# Editing a minibinder against an XRE family regulator

The target is an XRE family transcriptional regulator from Cyanobacteriota.

Target sequence: MVNKTVGLRQPEVSDLIRKLRHLTGLSQEQFAATLGVAFSTINRWENGHMQPSPLALKQIQTMLNELSHSPVIEVREQSQTLLDHYFSRLELRV

Starting binder: QSKLTFSELIESLFEGREKLKELIKEKVGEGKSDEEIENYYYKLMDNEENFKIALEKVEDEELKKALIDYYYYNAEKLKEIFQ

A model of the two together, with the target as the first chain:
């Protein structure tokens, strides 16, 4: 995976995933179920033992985009902050 | 047909989480900052293994019941979304 397009590197990937999961309020098991991955995969992503694929990162970005429209202010603002910090705004530039 | 969307579930979990953090602060949070209470909550809720280990150390029965109810309520609601 080439990081100069959409990819992230440790520790940024671990930080993003943990912060998103904390924003959702889900455990690692529950968060894994929403992404269709094993519990151990989420655990390894958060602890820096594995890097998510580009497809997994796209799923995470899609989830953040959905939450960025939440009527709950804290959910909306936190998800917007994560999008700005960890993902480019390429969709807005195109 | 799911009763909740993913976004609606996350919104309801936010409300329950804040109430639970207040109870943690009341029962075991004497002298702790809001950040310390949040860190305690997140570590306890990170996964089922951590949850069960930490739960054994909780002495207050009201808090223990609330933690159990919250953790397994989330699991049940998630099943409704993805079944």
């Amino acid at each position: 995976m080439v990081n100069k397009t959409v990819g992230l590197r440790q520790p940024e990937v671990s930080d993003l995933i943990r912060k998103l999961r904390h924003l959702t309020g889900l455990s690692q098991e529950q968060f894994a179920a929403t992404l269709g991955v094993a519990f151990s995969t989420i655990n390894r992503w958060e602890n820096g033992h594995m890097q998510p694929s580009p497809l997994a990162l796209k799923q995470i970005q899609t989830m953040l985009n959905e939450l960025s429209h939440s009527p709950v202010i804290e959910v909306r603002e936190q998800s917007q902050t994560l999008l700005d910090h960890y993902f480019s705004r390429l969709e807005l530039r195109v | 047909q799911s009763k909740l969307t993913f976004s609606e579930l996350i919104e309801s979990l936010f409300e329950g989480r804040e109430k639970l953090k207040e109870l943690i602060k009341e029962k075991v949070g004497e002298g702790k900052s809001d950040e310390e209470i949040e860190n305690y909550y997140y570590k306890l809720m990170d996964n089922e293994e951590n949850f069960k280990i930490a739960l054994e150390k909780v002495e207050d029965e009201e808090l223990k019941k609330a933690l159990i109810d919250y953790y397994y309520y989330n699991a049940e609601k998630l099943k409704e979304i993805f079944q």

All structures and outcomes here are computed predictions, and none has been tested by experiment.

## Variant 1

Is predicted binding to the target worse or better with I10->L/M45->H/A75->L?

Result: Far worse than the starting design, which remains the baseline.

The binder's I10, in helix 1, rests against target T24, L26 and L67, while its M45 and A75 only graze the target. The variant has no reliable predicted placement. Leucine may fit that largely hydrophobic patch differently from isoleucine, but any of the three edits could be responsible.

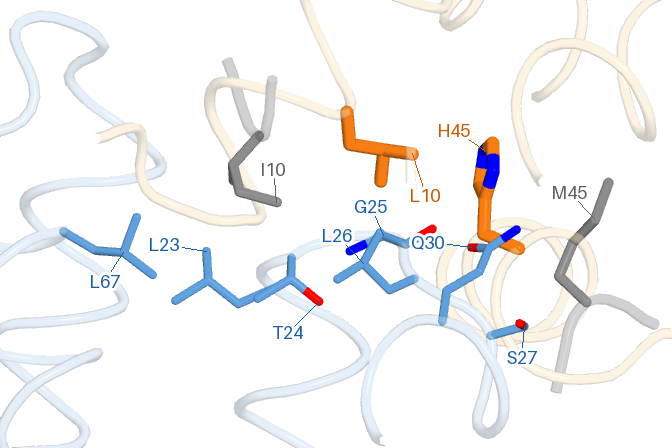
I10->L and M45->H are overlaid on the baseline pose near target T24, L26, S27 and L67, with old side chains gray, new ones orange and target residues blue. Only one of the repeated predictions is pictured each time, with dashes for its possible hydrogen bonds; only those that persist from model to model count as bonds in the text.

## Variant 2

True or false: relative to the baseline, Y42->I/N47->F/Y71->G/L78->M is predicted to favor binding.

Result: False; it is predicted to strongly disfavor binding.

In the baseline, binder loop residue N47 hydrogen-bonds to target Q28, and the binder's Y42 and Y71 lie against target H22 and S27. Phenylalanine cannot make that hydrogen bond, and glycine removes a ring while tending to loosen a helix. Either could explain why the variant finds no convincing fit.

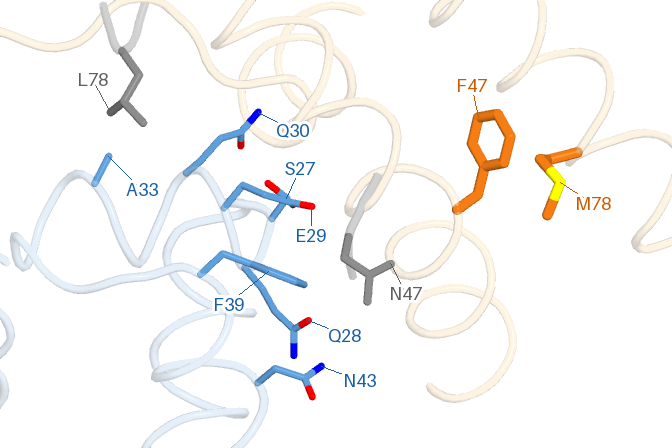
N47->F and L78->M are overlaid on the baseline pose near target Q28, Q30 and F39.

## Variant 3

Claim: F6->W/I10->T/L13->V/R17->Y makes a better predicted binder than the baseline. Agree or disagree?

Result: Disagree; it fares far worse.

All four edits fall in helix 1, where binder F6, I10 and L13 cover a patch including target L26, M63 and L67. The new complex is too uncertain to interpret. Polar threonine or bulky tryptophan may suit that greasy surface poorly, though neither is tested alone.

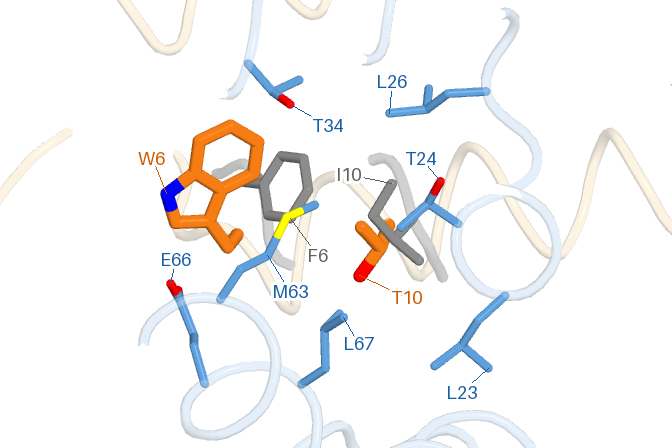
F6->W and I10->T appear with target L26, T34, M63 and L67.

## Variant 4

Put plainly, does F14->I/R17->W/N47->K/N74->E help or harm predicted binding?

Result: It harms it greatly.

Before the edits, binder F14 leans on target V72 and E74, and binder R17 hydrogen-bonds to the backbone of target H22 and L23. Binder N47, the partner of target Q28, is also replaced. With several contact sites altered and no dependable pose afterward, the cause stays open.

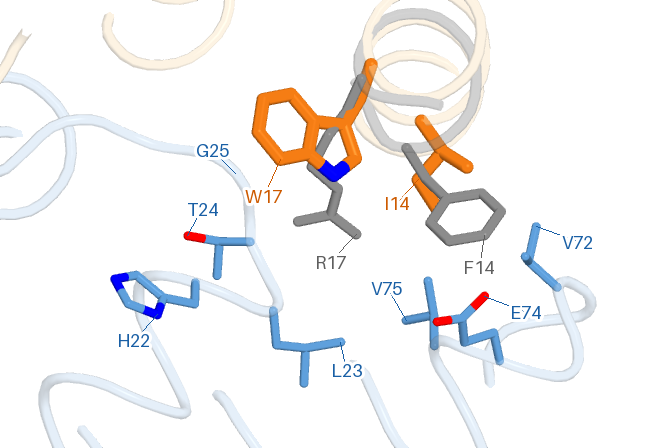
F14->I and R17->W are overlaid on the baseline pose beside target H22, L23, V72 and E74.

## Variant 5

Is S12->E/L13->V/R17->K/Y42->F harmful or helpful to the modelled complex?

Result: Helpful. All four edits enter the baseline.

Binder V13 keeps leucine's contact with target L26 and adds neighboring G25, where the lack of a side chain may welcome a compact partner. Binder F42 still meets target H22, suggesting the tyrosine hydroxyl is dispensable. Binder K17 gives up arginine's hydrogen bonds, and position 12 has no lasting contact before or after.

Elsewhere, binder Y41 and D46 gain hydrogen bonds involving backbone atoms with target G25 and R21. Against that, binder E11 loses its bond to target S70, and binder E38 approaches the like-charged target E74. No single edit can take the credit.

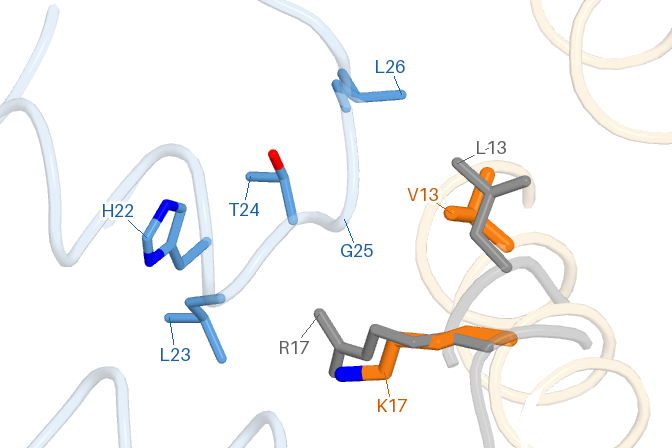
L13->V and R17->K appear with target H22, L23, G25 and L26.

## Variant 6

Is predicted binding worse or better with A75->S?

Result: Far worse.

Binder A75, in helix 4, only brushes target Q30, yet adding a hydroxyl leaves the binder without a trustworthy placement. So faint a contact does not explain so large a drop.

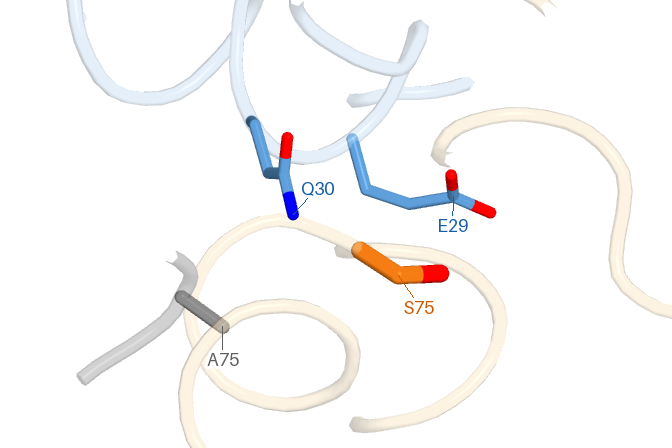
A75->S is overlaid on the baseline pose near target E29 and Q30.

## Variant 7

True or false: E11->N/E49->D/F82->W is expected to favor binding over the baseline.

Result: False; expected binding is much poorer.

Binder E11 sits against target P71 and V72, and binder F82 against target T34, while binder E49 has no regular partner. No clear pose emerges after the edits. Asparagine and aspartate favor helices less than glutamate does, and tryptophan needs more room than phenylalanine, so either folding or fit might suffer.

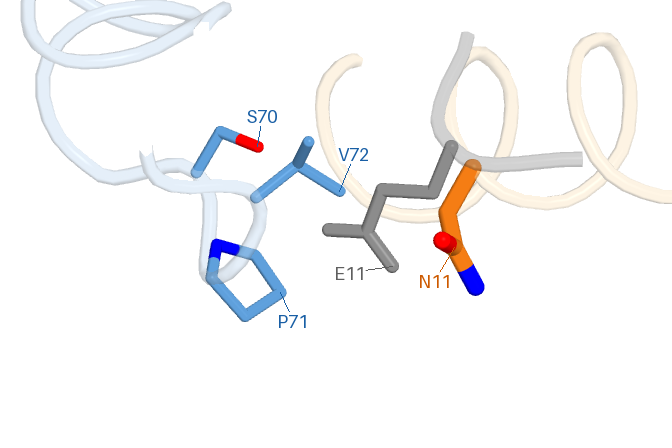
E11->N appears with target S70, P71 and V72.

## Variant 8

Claim: S7->E/E11->K/V13->I/Y71->D improves on the baseline's predicted binding. Agree or disagree?

Result: Disagree; predicted binding falls sharply.

Binder Y71 lies on target S27 and hydrogen-bonds to it, a double role that short, charged aspartate would struggle to fill. Binder S7 touches target E66, so glutamate there could bring two negative charges together. Both ideas rest on the baseline, since the variant cannot be placed reliably.

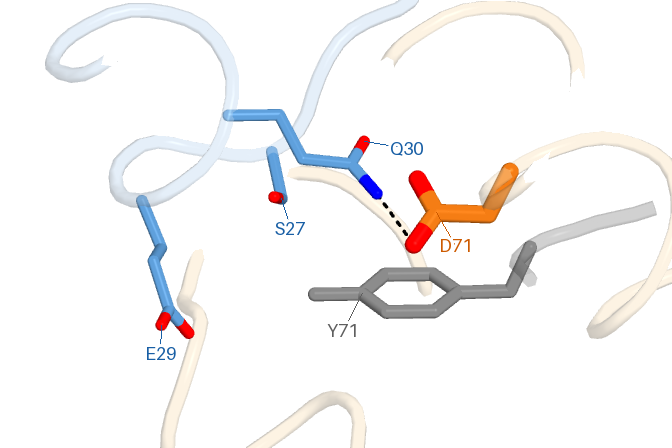
Y71->D appears with target S27, E29 and Q30.

## Variant 9

Does I10->Q/Y41->N/N47->R/F82->M help or harm computed binding?

Result: It harms it badly.

Glutamine puts a polar amide where binder I10 meets the target's leucines. The other edits replace the binder's hydrogen-bond partners for target G25 and Q28, and its ring against target T34. Any of these might account for the absence of a well-defined complex.

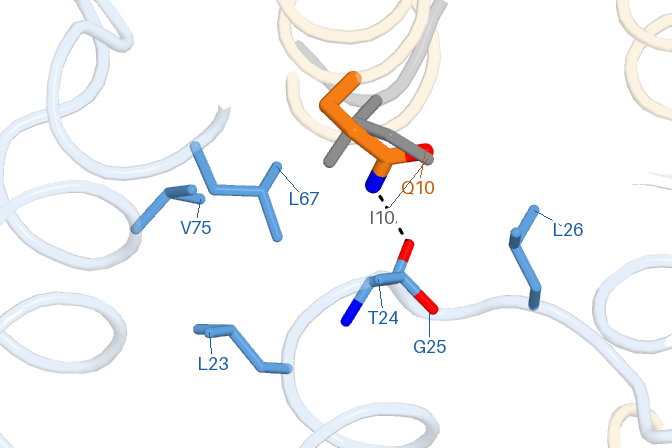
I10->Q appears with target T24, L26 and L67.

## Variant 10

Is F14->L harmful or helpful to the predicted complex?

Result: Helpful. L14 joins the baseline.

The binder's phenylalanine presses on target V72, E74 and V75, whereas leucine only skims target L23, T24, G25 and V75. Binder D46 also loses its backbone hydrogen bond with target R21.

Why might lighter contact do better? Binder E18 and E38 are no longer close to target E74, so the smaller side chain may allow an arrangement with less charge repulsion. The edit is isolated here, although that mechanism is an inference.

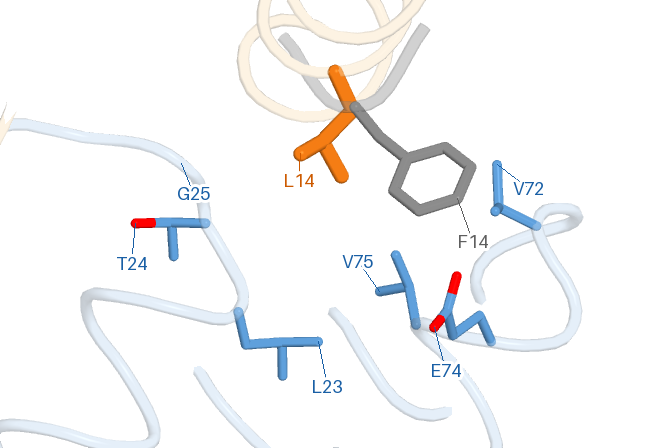
F14->L appears with target L23, T24, V72, E74 and V75.

## Variant 11

Is modelled binding worse or better with Y70->K?

Result: Worse.

Binder Y70, in helix 4, makes glancing contact with target G25, and lysine makes no consistent contact at all. Binder Y41 also loses its hydrogen bond to that glycine's backbone. This indirect loss may matter when no new contact compensates for it.

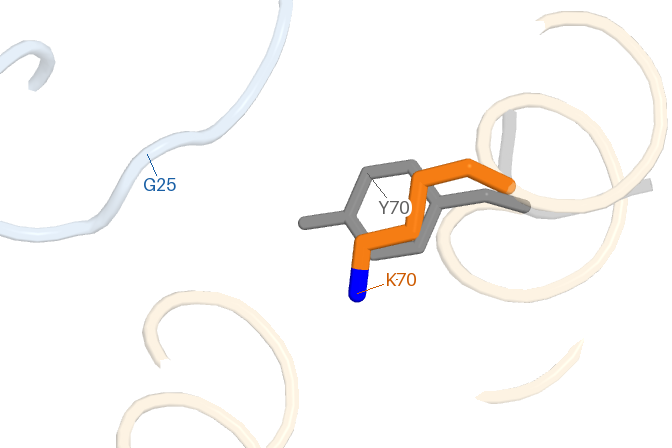
Y70->K appears with target G25.

## Variant 12

True or false: relative to the baseline, I53->E is predicted to favor binding.

Result: False; it is predicted to disfavor binding.

Binder position 53, in helix 3, has no persistent contact with the target as either isoleucine or glutamate. The added charge might act within the binder, but the interface offers no explanation.

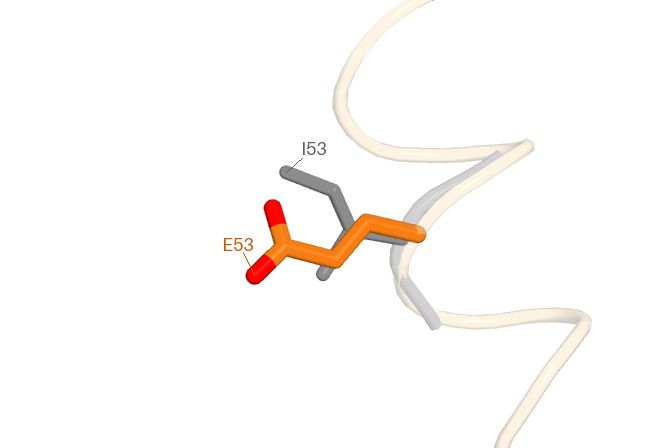
I53->E is shown with the old binder overlaid on the new pose and no target residue close enough to draw.

## Variant 13

Claim: V13->P/F42->V/D46->L/L78->H makes a better predicted binder. Agree or disagree?

Result: Disagree; it does far worse.

Binder D46, in helix 2, forms a salt bridge with target R21, which leucine cannot keep. Proline may also distort helix 1 just where it meets target G25 and L26. Both are plausible causes, but the variant yields no credible pose in which to check them.

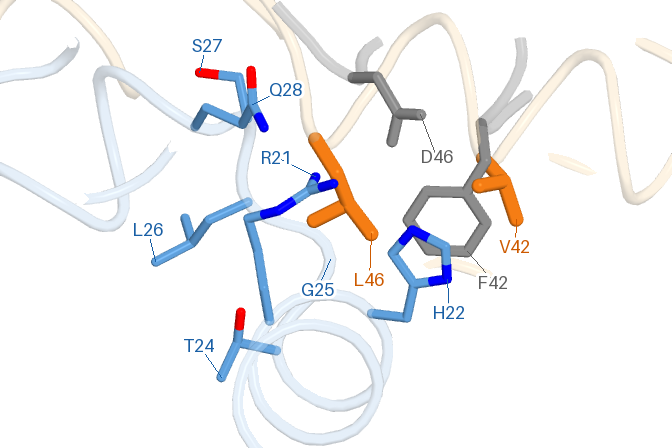
D46->L and F42->V are overlaid on the baseline pose near target R21, H22 and Q28.

## Variant 14

In plain terms, does S7->E/V13->L/E48->R help or harm predicted binding?

Result: It harms it severely.

Binder E48 is near target E29, so reversing its charge looks attractive, yet the binder's placement becomes uncertain. The accompanying edits undo the valine at position 13 and put an acid where binder S7 meets target E66. They could be masking a benefit, or arginine may offer none.

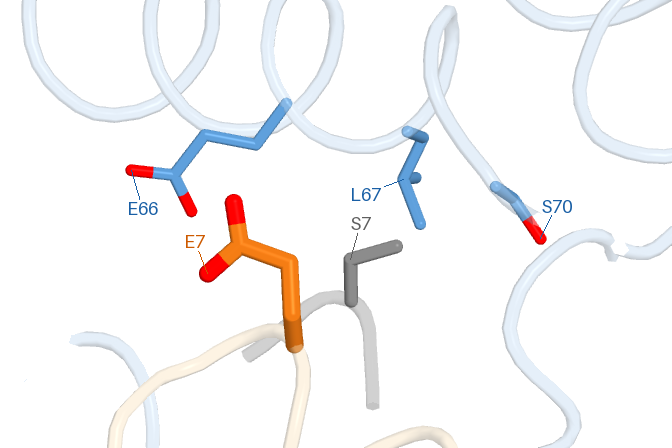
S7->E appears with target E66, L67 and S70.

## Variant 15

Is E11->D/D46->N/N47->Q/L78->K harmful or helpful to the computed complex?

Result: Very harmful.

Three edits look conservative, but asparagine removes the charge that binder D46 offers target R21, and glutamine pushes out the amide that binder N47 offers target Q28. Lysine adds a charge where binder L78 meets target Q30. No firm pose results, hinting that exact charge and reach matter here.

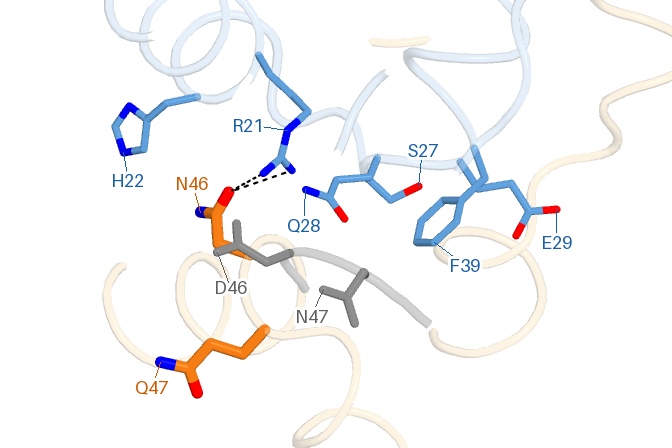
D46->N and N47->Q appear with target R21, Q28 and F39.

## Variant 16

Is predicted binding worse or better with T5->I/F42->S/D46->F/Y71->S?

Result: Far worse.

Small serines replace two binder rings, F42 against target H22 and G25, and Y71 against target S27. The acid paired with target R21 goes too, and the binder has no settled position. These losses seem likelier causes than the edit to binder T5, which hardly reaches target E66.

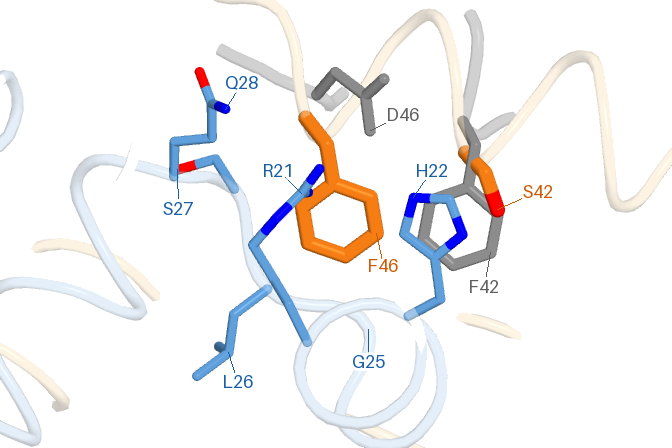
D46->F and F42->S are overlaid on the baseline pose near target R21, H22 and G25.

## Variant 17

True or false: S7->E/V13->L/F42->Y/Y71->W is expected to favor binding.

Result: False; expected binding drops steeply.

Two edits restore starting residues, tryptophan enlarges the ring beside target S27, and glutamate again replaces the serine facing target E66. Like variants 8 and 14, which share S7->E, this one lacks a reliable pose. Repulsion fits that pattern, though all three also replace binder V13.

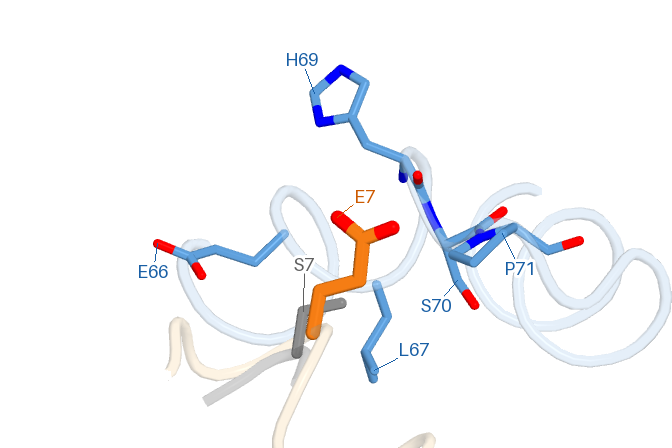
S7->E appears with target E66, L67, H69 and S70.

## Variant 18

Claim: Q1->S/S7->L/I53->E makes a better predicted binder than the baseline. Agree or disagree?

Result: Agree, it is predicted to bind better. All three edits are kept.

Binder S7 contacts only target E66, whereas leucine gives up a backbone hydrogen bond there and spreads across target E66, L67 and S70. It plausibly extends the hydrophobic face of helix 1 without adding charge.

Binder positions 1 and 53 make no sustained contact, and I53->E alone does worse. That points toward L7, although no variant isolates it.

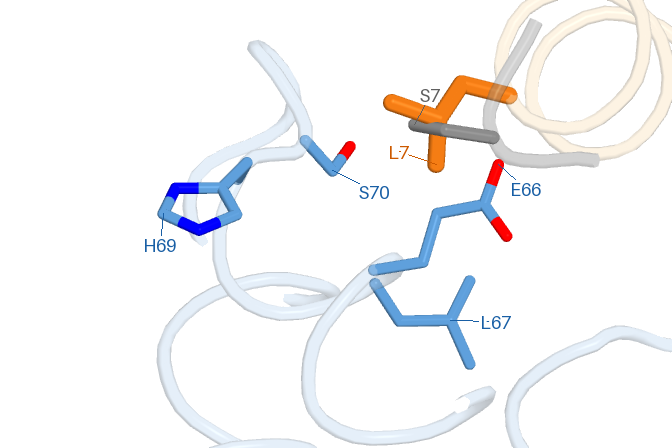
S7->L appears with target E66, L67, H69 and S70.

## Variant 19

Does E11->A/M45->I/Y70->Q/A75->S help or harm predicted binding?

Result: It helps, and all four edits are kept.

Binder I45 settles against target S27, which methionine only grazes, and binder S75 gains a hydrogen bond to target Q30. Binder A11 stays marginal, and Q70 has no regular partner. The gains may outweigh the loss of binder Y41's bond to target G25 and the approach of binder D46 to the like-charged target E46.

A75->S alone does far worse in variant 6, so its effect appears to depend on the surrounding sequence.

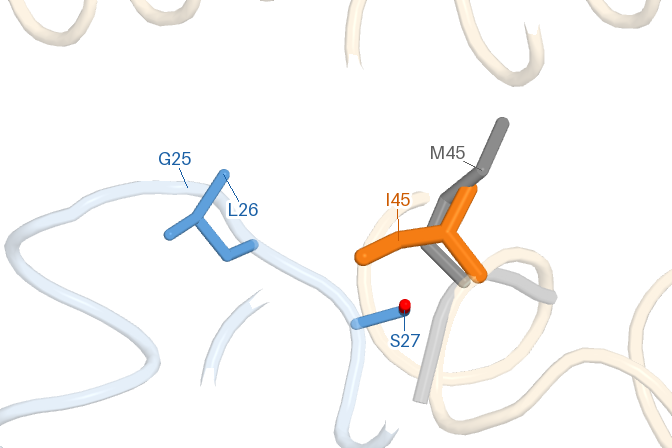
M45->I appears with target G25, L26 and S27.

## The final design

Variant 19 is the best overall, with a confidently modelled interface and far better predicted binding than the start.

Final binder: SSKLTFLELIAEVLEGKEKLKELIKEKVGEGKSDEEIENYYFKLIDNEENFKEALEKVEDEELKKALIDQYYYNSEKLKEIFQ

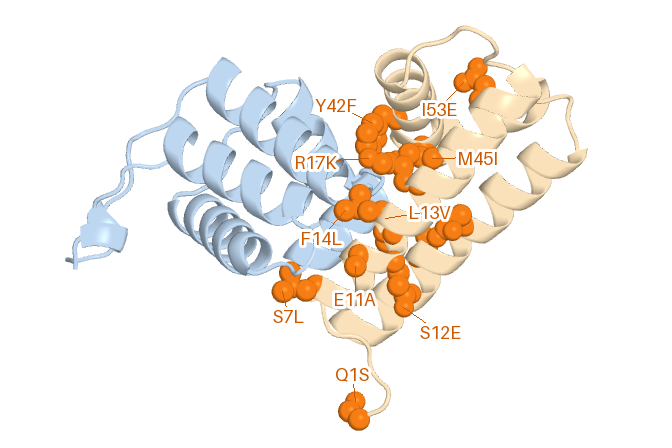
The whole final complex shows the target in pale blue, the binder in pale orange and side chains that differ from the start as orange spheres.

## What this target wants from a binder

The predictions favor a hydrophobic face on helix 1, with binder F6, L7 and I10 covering the target surface around L26, M63 and L67. Bigger is not always better: the best design has compact valine at binder position 13, and leucine outperforms phenylalanine at 14, the only improvement traced to a single edit.

They also favor keeping a polar anchor, with an acid at binder position 46 for target R21 and a short amide at binder position 47 for target Q28. Around it, the binder's aromatic F42 and Y71 meet target H22 and S27, and its I45, L78 and F82 add nonpolar packing. Binder S75 can hydrogen-bond to target Q30, but appears in an improved design only alongside other edits.

The predictions argue against an acid facing target E66, polar residues at binder position 10, proline or glycine within the contacting helices, and replacing binder D46, N47 or Y71. These warnings come from combined edits, so they mark likely risks rather than proven individual effects.